# A nanobody against a mannose-binding lectin from Plasmopara halstedii

The target is a mannose-binding lectin from Plasmopara halstedii, the sunflower downy mildew pathogen. The site consists mostly of β-strands, with hydrophobic side chains set among charged ones.

Target sequence: MKIIFSFLVALPLVKGIYKLPDGMSKCPVVGGPHGKPFDDTTMVQPGQKVESITICYNDRVDGIGMKFTPLSGFSQDPFHGSRKHCNESKLASDEYIIIMEAQTVKDDDHTKISYVRFMTNKKNIIEGGKETEEDDKKASCKAPEKHQLGGFFGRYGEEIDAIGPIWVQMDPIIYEPYHQNPQQVPVSNGQYNQYTQQAPQDSDSSDSIATKSYNY

Starting nanobody: QVQLQESGGGLVQAGGSLRLSCAVSGSISSIILMDWYRQAPGKQRELVASLFRGVPPDYADSVKGRFTITRDNAKNTVYLQMNSLKPEDTAVYYCHAYVLSRKGSGRPKEYWGQGTQVTVSS

Modelled complex:
């Protein structure tokens, strides 16, 4: 008599454990699980010049984006959500964002981003949306030393459903080529930055030298 | 309008402890950043500790592990606990606050206390 085991293996929905490039870090995402994912990690670079932040809002954060120029390559201006009622805040040449706060609201069982606040190294505030008085609906995080806000990750639909900052090292990273050390073969097993929200599909993650931009 | 009043300064022997208080008149909830500064004779005023709402505090390297900044919203007060005091900690200590404007984006208003003297004898 043959015993038949039927396995319904529900593969866990693996949140992308994705190696974050050197010189980048993320805070935990704030918001709900709805909408489509977005992640600026592949566009931002250590040493980039951040020119402005755009917040589009009414009673909710409808859209958010940044404008920046990589150390090499063309200016980029990724934007997520809807371009309705936008305000672009330009940063001075020596000004950069070091703190982000996000606040949530629950609307028809959907958690969405209702408000964002940023503080620069010059203590200037940039904000958009509608604040809540509920302290448990607020979250803040701060850039690591010598890092700035470089971009965002999260989820969007017609409004921003979830958001988090990508902190980017202000100084560029210079890698030595592998073959410049023929006596020593580095053991590269990808043990850097094991905590990431990105899907593990990007084959370019190990090549973060700023001079290797492709035309996109 | 916000007013800040420091207290708890005084004379203490090296290795001792003091707790400074900064009493806030007005709403402490509108304060997004509280700092402690100090100024020794003949020196420029320097940042000692910084507390932004909702994130871990920052400290000057010279005081890390010895000083702790905390905030008590119920008492409308910010504290600086100073342990293992050294003669080089001798200074006037100032409380400083950045207060949000209701008008949104822009520069927060800054408020300073009058200062409290800390003297650490060897």
């Amino acid at each position: 008599m043959k015993i038949i085991f039927s396995f319904l293996v529900a593969l866990p929905l693996v949140k992308g454990i994705y190696k974050l490039p050197d010189g980048m870090s993320k805070c935990p995402v704030v918001g709900g699980p709805h909408g489509k994912p977005f992640d600026d990690t592949t566009m931002v670079q250590p040493g980039q010049k951040v020119e402005s932040i755009t917040i589009c809002y009414n009673d909710r954060v409808d859209g958010i984006g940044m404008k920046f120029t990589p150390l090499s390559g063309f200016s980029q201006d990724p934007f997520h959500g809807s371009r309705k009622h936008c305000n672009e805040s330009k940063l001075a040449s020596d000004e950069y964002i070091i703190i982000m706060e996000a606040q949530t609201v629950k609307d028809d069982d959907h958690t969405k981003i209702s408000y964002v606040r940023f503080m620069t190294n010059k203590k200037n505030i940039i904000e958009g949306g509608k604040e809540t008085e509920e302290d448990d609906k607020k979250a803040s995080c701060k850039a690591p030393e010598k890092h700035q806000l470089g971009g965002f990750f999260g989820r969007y639909g017609e409004e921003i459903d979830a958001i988090g900052p990508i902190w980017v090292q202000m100084d560029p990273i210079i890698y030595e080529p592998y073959h410049q050390n023929p006596q020593q073969v580095p053991v590269s097993n990808g043990q850097y930055n094991q905590y990431t929200q990105q899907a593990p599909q990007d084959s370019d993650s190990s090549d973060s030298i700023a001079t290797k931009s492709y035309n996109y | 309008q916000v007013q800040l009043q420091e207290s708890g300064g005084g004379l203490v022997q090296a290795g001792g402890s003091l707790r400074l208080s900064c009493a806030v008149s007005g709403s402490i909830s509108s304060i997004i950043l509280m700092d402690w500064y100090r100024q020794a004779p003949g020196k420029q005023r320097e940042l000692v500790a910084s507390l932004f709402r909702g994130v871990p505090p920052d400290y000057a390297d010279s005081v890390k592990g010895r000083f702790t900044i905390t905030r008590d919203n119920a008492k409308n007060t910010v504290y600086l606990q100073m342990n293992s005091l050294k003669p080089e900690d001798t200074a006037v200590y100032y409380c400083h606050a950045y207060v949000l404007s209701r008008k949104g984006s822009g520069r927060p208003k800054e408020y300073w206390g009058q200062g409290t003297q800390v003297t650490v004898s060897s």

Numbering runs sequentially along each chain, without an antibody scheme. All structures and binding outcomes here are computed, not measured.

## Trial 1: Phe52Tyr

Phe52, in the binder's CDR2, rests against target Ile99 and Met119. With tyrosine the modelled interface improves, and this becomes the running best. The ring keeps both partners, reaches target Ser140 and hydrogen-bonds to target Glu101, so the hydroxyl probably suits the polar rim of this hydrophobic patch.

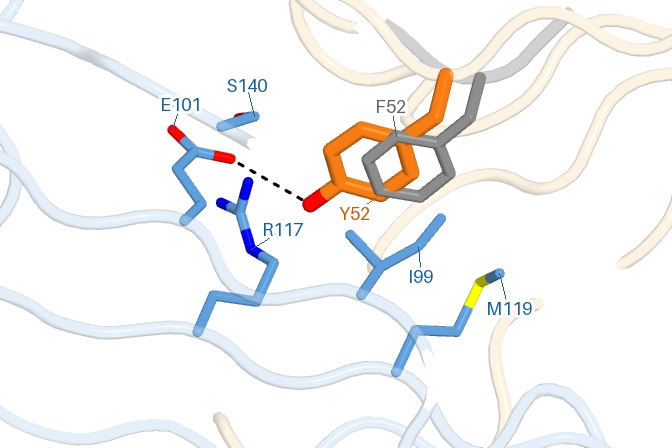
Phe52Tyr, with the old side chain gray, the new one orange, and target residues including Ile99, Glu101 and Met119 blue. Here and below, any dashes link polar atoms that lie close in one sampled model; the description keeps to bonds found in a majority of the models.

## Trial 2: Leu33Ile/Leu100Gln/Pro108Leu

Leu33 in CDR1 touches target Met119 and Lys123. In CDR3, Leu100 meets target Ile125, and Pro108 meets both Lys123 and Ile125. The combination is far superior by the score and is carried forward.

Ile33 keeps the same partners, Gln100 hydrogen-bonds to target Arg117 and Glu127, and Leu108 adds a backbone hydrogen bond with target Lys123, although Tyr52 loses its bond to Glu101. Glutamine plausibly suits its charged neighbours, and leucine has the backbone NH that proline lacks, but no single change can take the credit.

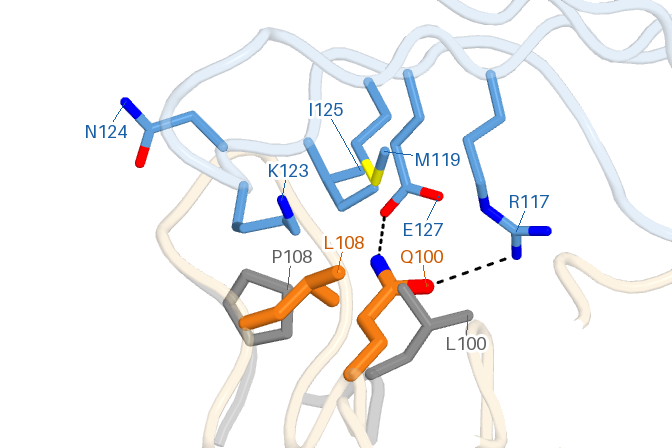
Pro108Leu and Leu100Gln beside target Arg117, Lys123, Ile125 and Glu127.

## Trial 3: Gly104Gln

Gly104 in CDR3 hydrogen-bonds through its backbone to target Glu127. Glutamine is predicted to be deleterious and is dropped. The bond survives, so the contacts do not explain the loss; the loop may need glycine's conformational freedom.

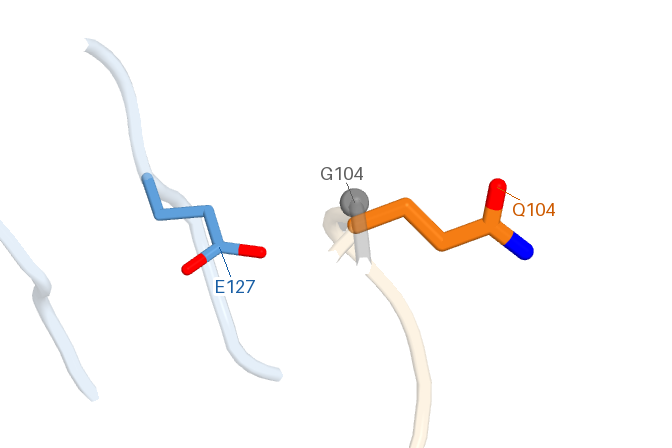
Gly104Gln next to target Glu127.

## Trial 4: Gln100Phe/Ser105Val/Leu108Ala

In CDR3, Gln100 bonds to target Arg117 and Glu127, Ser105 grazes target Ser89 and the Ile126 strand, and Leu108 covers target Lys123 and Ile125. The modelled interface deteriorates sharply, and the running best stands.

Phe100 lies against Ile125 and Glu127 without hydrogen bonds, Val105 touches Ile126, and Ala108 retains only its backbone bond. Lost polar bonds and thinner packing may both contribute.

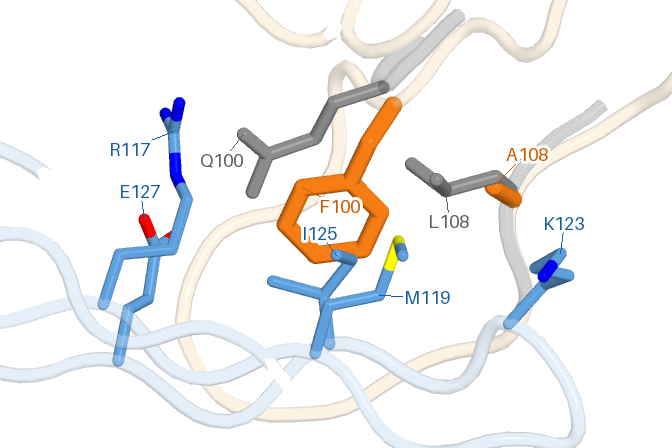
Gln100Phe and Leu108Ala with target Arg117, Lys123, Ile125 and Glu127.

## Trial 5: Tyr52Phe/Val55Leu/Gln100Phe

Binder Tyr52 sits on target Ile99 and Met119, Val55 in CDR2 lies along target Ser140, Cys141 and Lys142, and Gln100 links target Arg117 and Glu127. Predicted affinity is much lower, so the set is discarded.

Phe52 keeps its partners and Leu55 also reaches Ile99, but Phe100 again gives up glutamine's bonds, and binder Gly104 lets go of Glu127. The polar losses are a likely cause, though they are not isolated here.

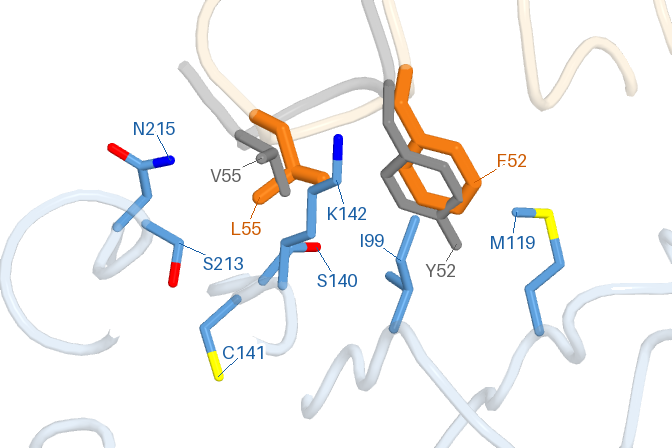
Val55Leu and Tyr52Phe near target Ile99, Met119 and Ser140 to Lys142.

## Trial 6: Arg53Asn/Asp58Glu/Leu108Asp

In CDR2, Arg53 pairs with target Glu131 near the target's positive Arg117 and Lys138, while Asp58 pairs with target Lys142. Binder Leu108 holds target Lys123 and Ile125. The set is computed to be strongly unfavorable and is not kept.

Glu58 preserves its salt bridge, but Asn53 only brushes target Ser140 and Asp108 finds no stable partner. The nanobody shifts, losing CDR3 backbone bonds. A carboxylate beside hydrophobic Ile125 is one plausible culprit.

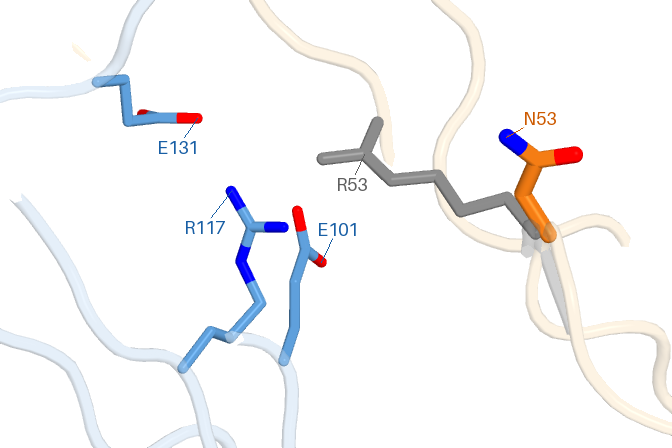
Arg53Asn with target Glu101, Arg117 and Glu131.

## Trial 7: Val55Leu

Binder Val55 contacts target Ser140, Cys141 and Lys142. Leucine alone is predicted to be neutral, so valine stays. It trades Lys142 for target Ile99, while binder Gln100 loses its bond to Arg117. This suggests that the loss in trial 5 comes mainly from the other changes.

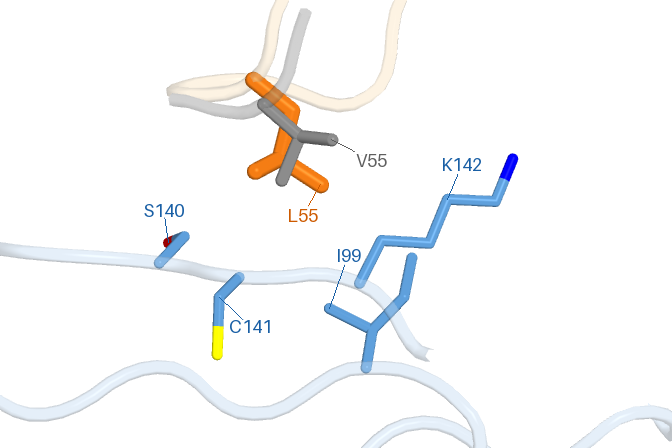
Val55Leu against target Ile99, Ser140, Cys141 and Lys142.

## Trial 8: Ser105Asn

Binder Ser105 only skims target Ser89, Ile125, Ile126 and Glu127. With asparagine, predicted affinity is higher, and the change joins the running best. Asn105 rests on Ile126 and hydrogen-bonds to Ser89 and the Glu127 backbone. The amide apparently spans a gap that serine cannot.

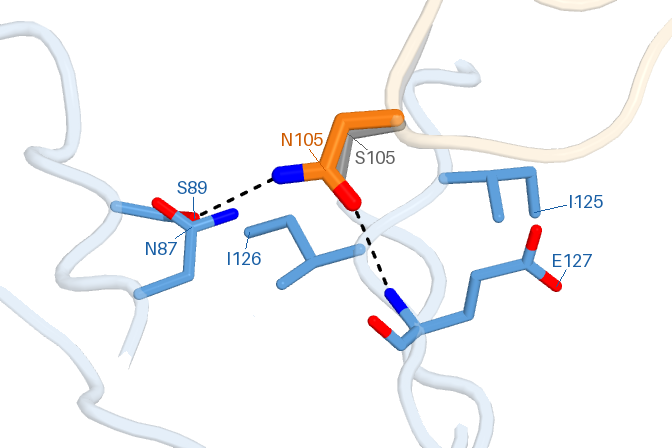
Ser105Asn among target Ser89, Ile126 and Glu127.

## Trial 9: Ile32Tyr/Tyr52Phe/Arg107Lys

Ile32 in CDR1 touches target Arg117, and Tyr52 covers target Ile99 and Met119. Arg107 in CDR3 lies against target Asn124 and bonds to the backbone of target Lys122. The variant is inferior by the score and is set aside.

Tyr32 also reaches target Ile125, Phe52 keeps its packing, and Lys107 makes only a backbone bond to Asn124. Binder Asp58 loses its salt bridge and Gln100 its bond to Arg117. These scattered losses may outweigh the added packing.

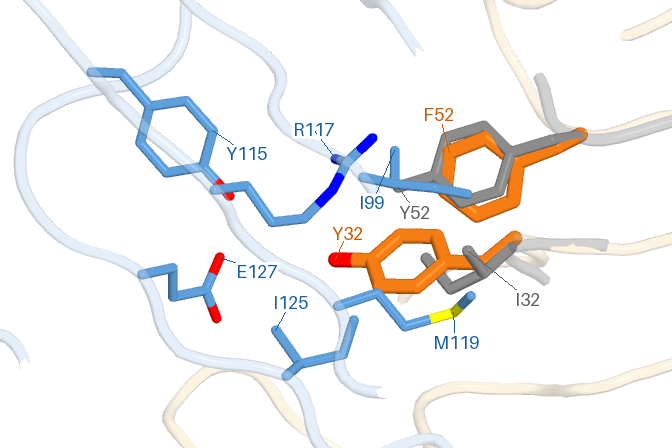
Tyr52Phe and Ile32Tyr, with the old binder laid onto the new pose, near target Ile99, Arg117, Met119 and Ile125.

## Trial 10: Val55Tyr

Binder Val55 sits on the target strand from Ser140 to Lys142. Tyrosine is predicted to be strongly deleterious, and valine remains. The ring touches the same residues, and binder Tyr52 and Arg53 even gain contacts with Ser140. The contacts offer no explanation, though the ring may be too bulky.

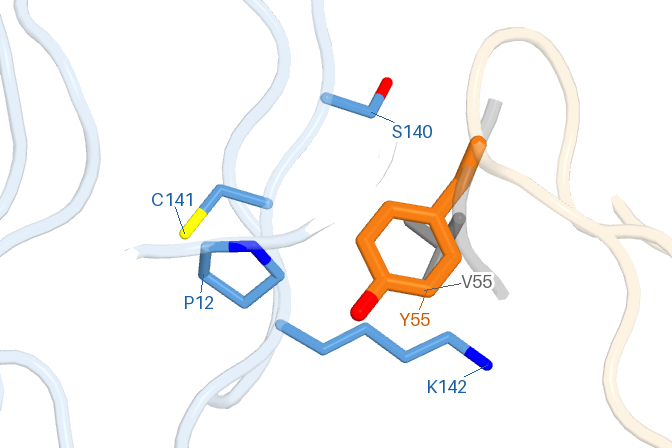
Val55Tyr over target Ser140, Cys141 and Lys142.

## Trial 11: Asn105Tyr

Binder Asn105 ties target Ser89 to the Glu127 backbone, across Ile126. With tyrosine the modelled interface deteriorates, leaving the running best unchanged. Tyr105 still touches Ile126 but bonds to target Glu95 and Asn124 instead. It probably overshoots the partners that asparagine fits.

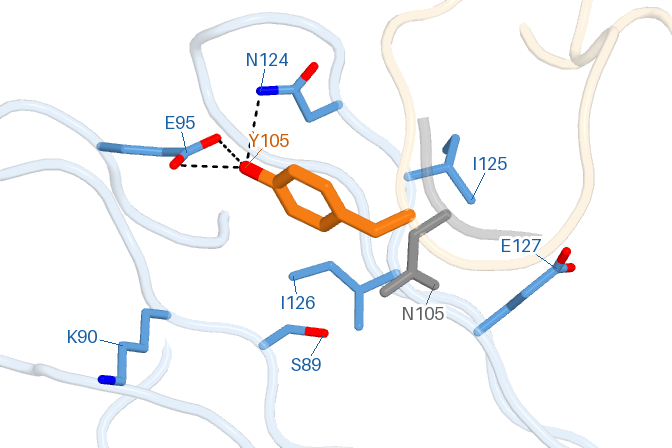
Asn105Tyr with target Ser89, Glu95, Asn124 and Ile126.

## Trial 12: Gly104Leu

Binder Gly104 holds target Glu127 through its backbone. Leucine is far inferior by the score and is rejected. It makes no lasting contact, and although binder Arg102 gains salt bridges, Lys103 loses its bridge to target Glu131 and Asn105 leaves target Ser89 and Ile126. As with glutamine, the loop seems to tolerate a side chain here poorly.

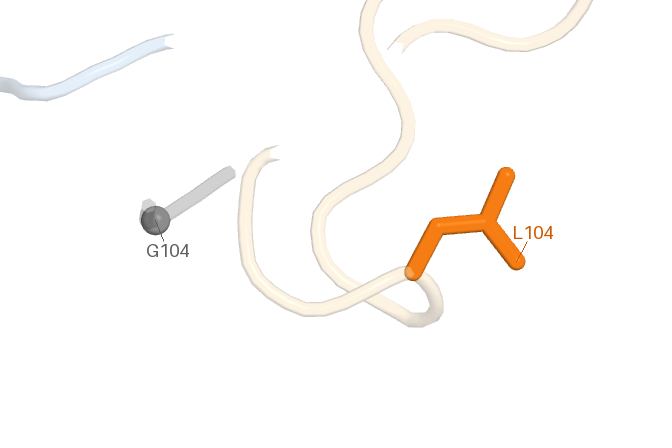
Gly104Leu, with the old binder laid onto the new pose and no target residue near enough to draw.

## Trial 13: Asn105Leu

Binder Asn105 bonds to target Ser89 and Glu127 while touching Ile126. Leucine gives much lower predicted affinity, so asparagine is retained. Leu105 makes only glancing contact with target Ile125 and Ile126, and the nanobody moves. Since the side chains are similar in shape, polarity is probably what matters.

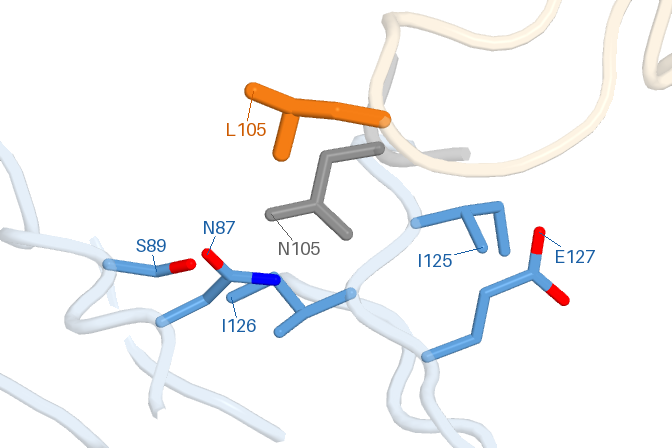
Asn105Leu near target Ser89, Ile125, Ile126 and Glu127.

## Trial 14: Tyr98Thr

Tyr98 in CDR3 lies against target Lys123. Threonine is computed to be highly unfavorable and is not adopted. Thr98 hydrogen-bonds to the lysine and binder Glu110 forms a salt bridge with it, but binder Ile33 loses touch with it. Covering the lysine's aliphatic stem seems worth more than pairing with its charged tip.

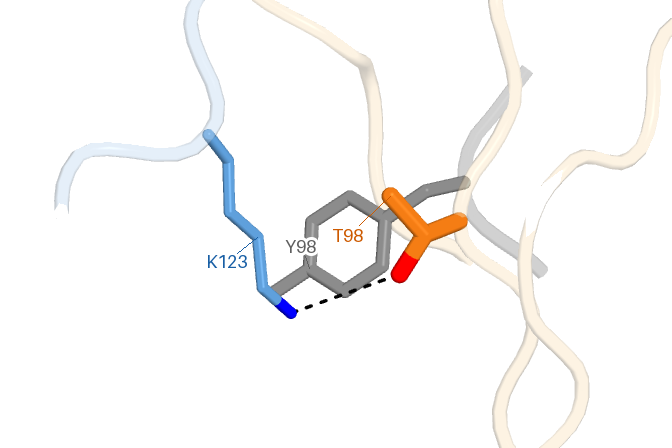
Tyr98Thr beside target Lys123.

## Trial 15: Val55Leu

This change returns with Asn105 in place, and binder Val55 still spans target Ser140 to Lys142. Predicted affinity is essentially unchanged, and valine is kept. Leucine again exchanges Lys142 for target Ile99, apparently an even trade.

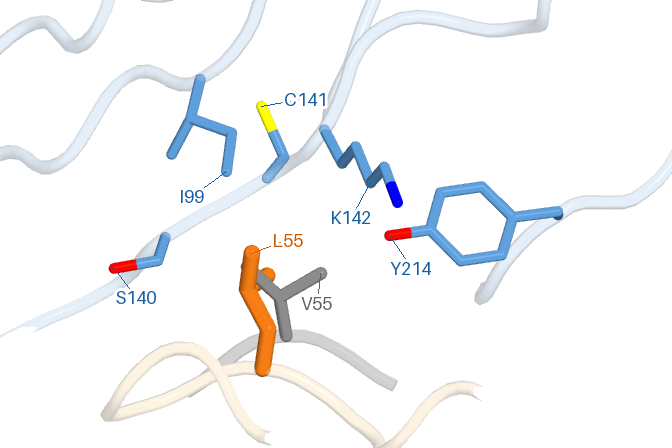
Val55Leu alongside target Ile99 and Ser140 to Lys142.

## Trial 16: Ile33Pro/Tyr52Met/Gly54His

Binder Ile33 contacts target Met119 and Lys123, Tyr52 covers target Ile99 and Met119, and Gly54 in CDR2 just reaches target Ser140. The modelled interface deteriorates greatly, and the running best holds.

His54 hydrogen-bonds to target Asp135, but Pro33 has no stable contact and Met52 keeps only Ile99. Weaker cover of the hydrophobic patch is a likely cause, though the changes cannot be separated.

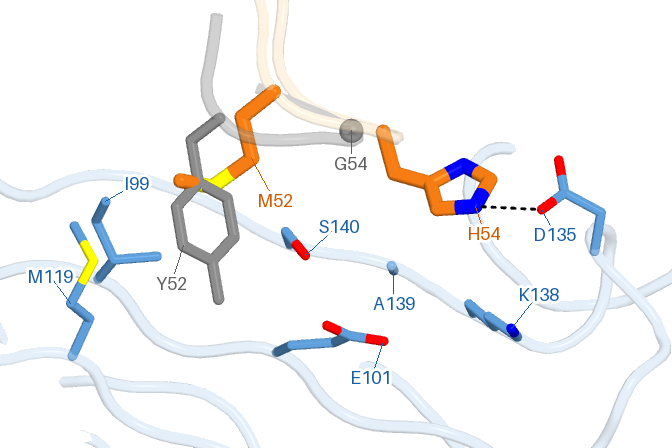
Tyr52Met and Gly54His with target Ile99, Met119, Asp135 and Ser140.

## The best design

The best design comes from trial 8, carries Leu33Ile/Phe52Tyr/Leu100Gln/Ser105Asn/Pro108Leu, and is far superior to the start by the score, with a confidently predicted interface.

Final sequence: QVQLQESGGGLVQAGGSLRLSCAVSGSISSIIIMDWYRQAPGKQRELVASLYRGVPPDYADSVKGRFTITRDNAKNTVYLQMNSLKPEDTAVYYCHAYVQSRKGNGRLKEYWGQGTQVTVSS

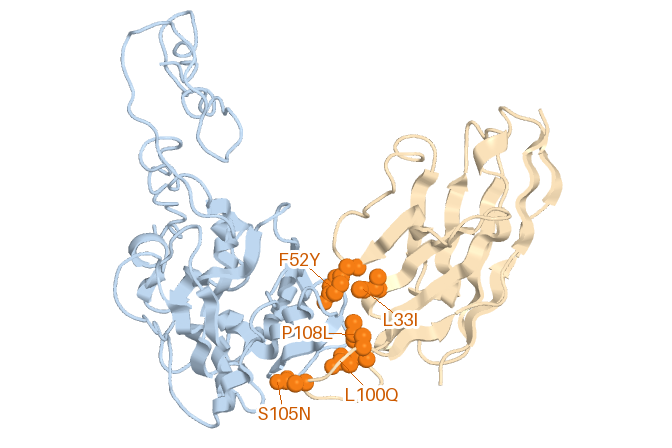
The final complex, with the target pale blue, the binder pale orange and the changed side chains as orange spheres.

## What this target wants

The predictions favor a CDR3 whose backbone bonds along the target strand from Lys123 to Glu127, through binder Gly104, Gly106 and Leu108. Binder position 104 does best as glycine, and 105 as a compact amide that reaches target Ser89. Glutamine at 100 and leucine at 108 also appear favored, though only combined changes support them.

The models also favor binder Tyr52 over target Ile99 and Met119, binder Tyr98 and Ile33 against target Lys123, and valine or leucine at binder position 55. Binder Arg53, Asp58 and Lys103 supply salt bridges whose individual worth is untested.

They disfavor glutamine or leucine at 104, leucine or tyrosine at 105, tyrosine at 55 and threonine at 98. New polar contacts do not appear to repay the loss of hydrophobic cover or of the CDR3 backbone bonds.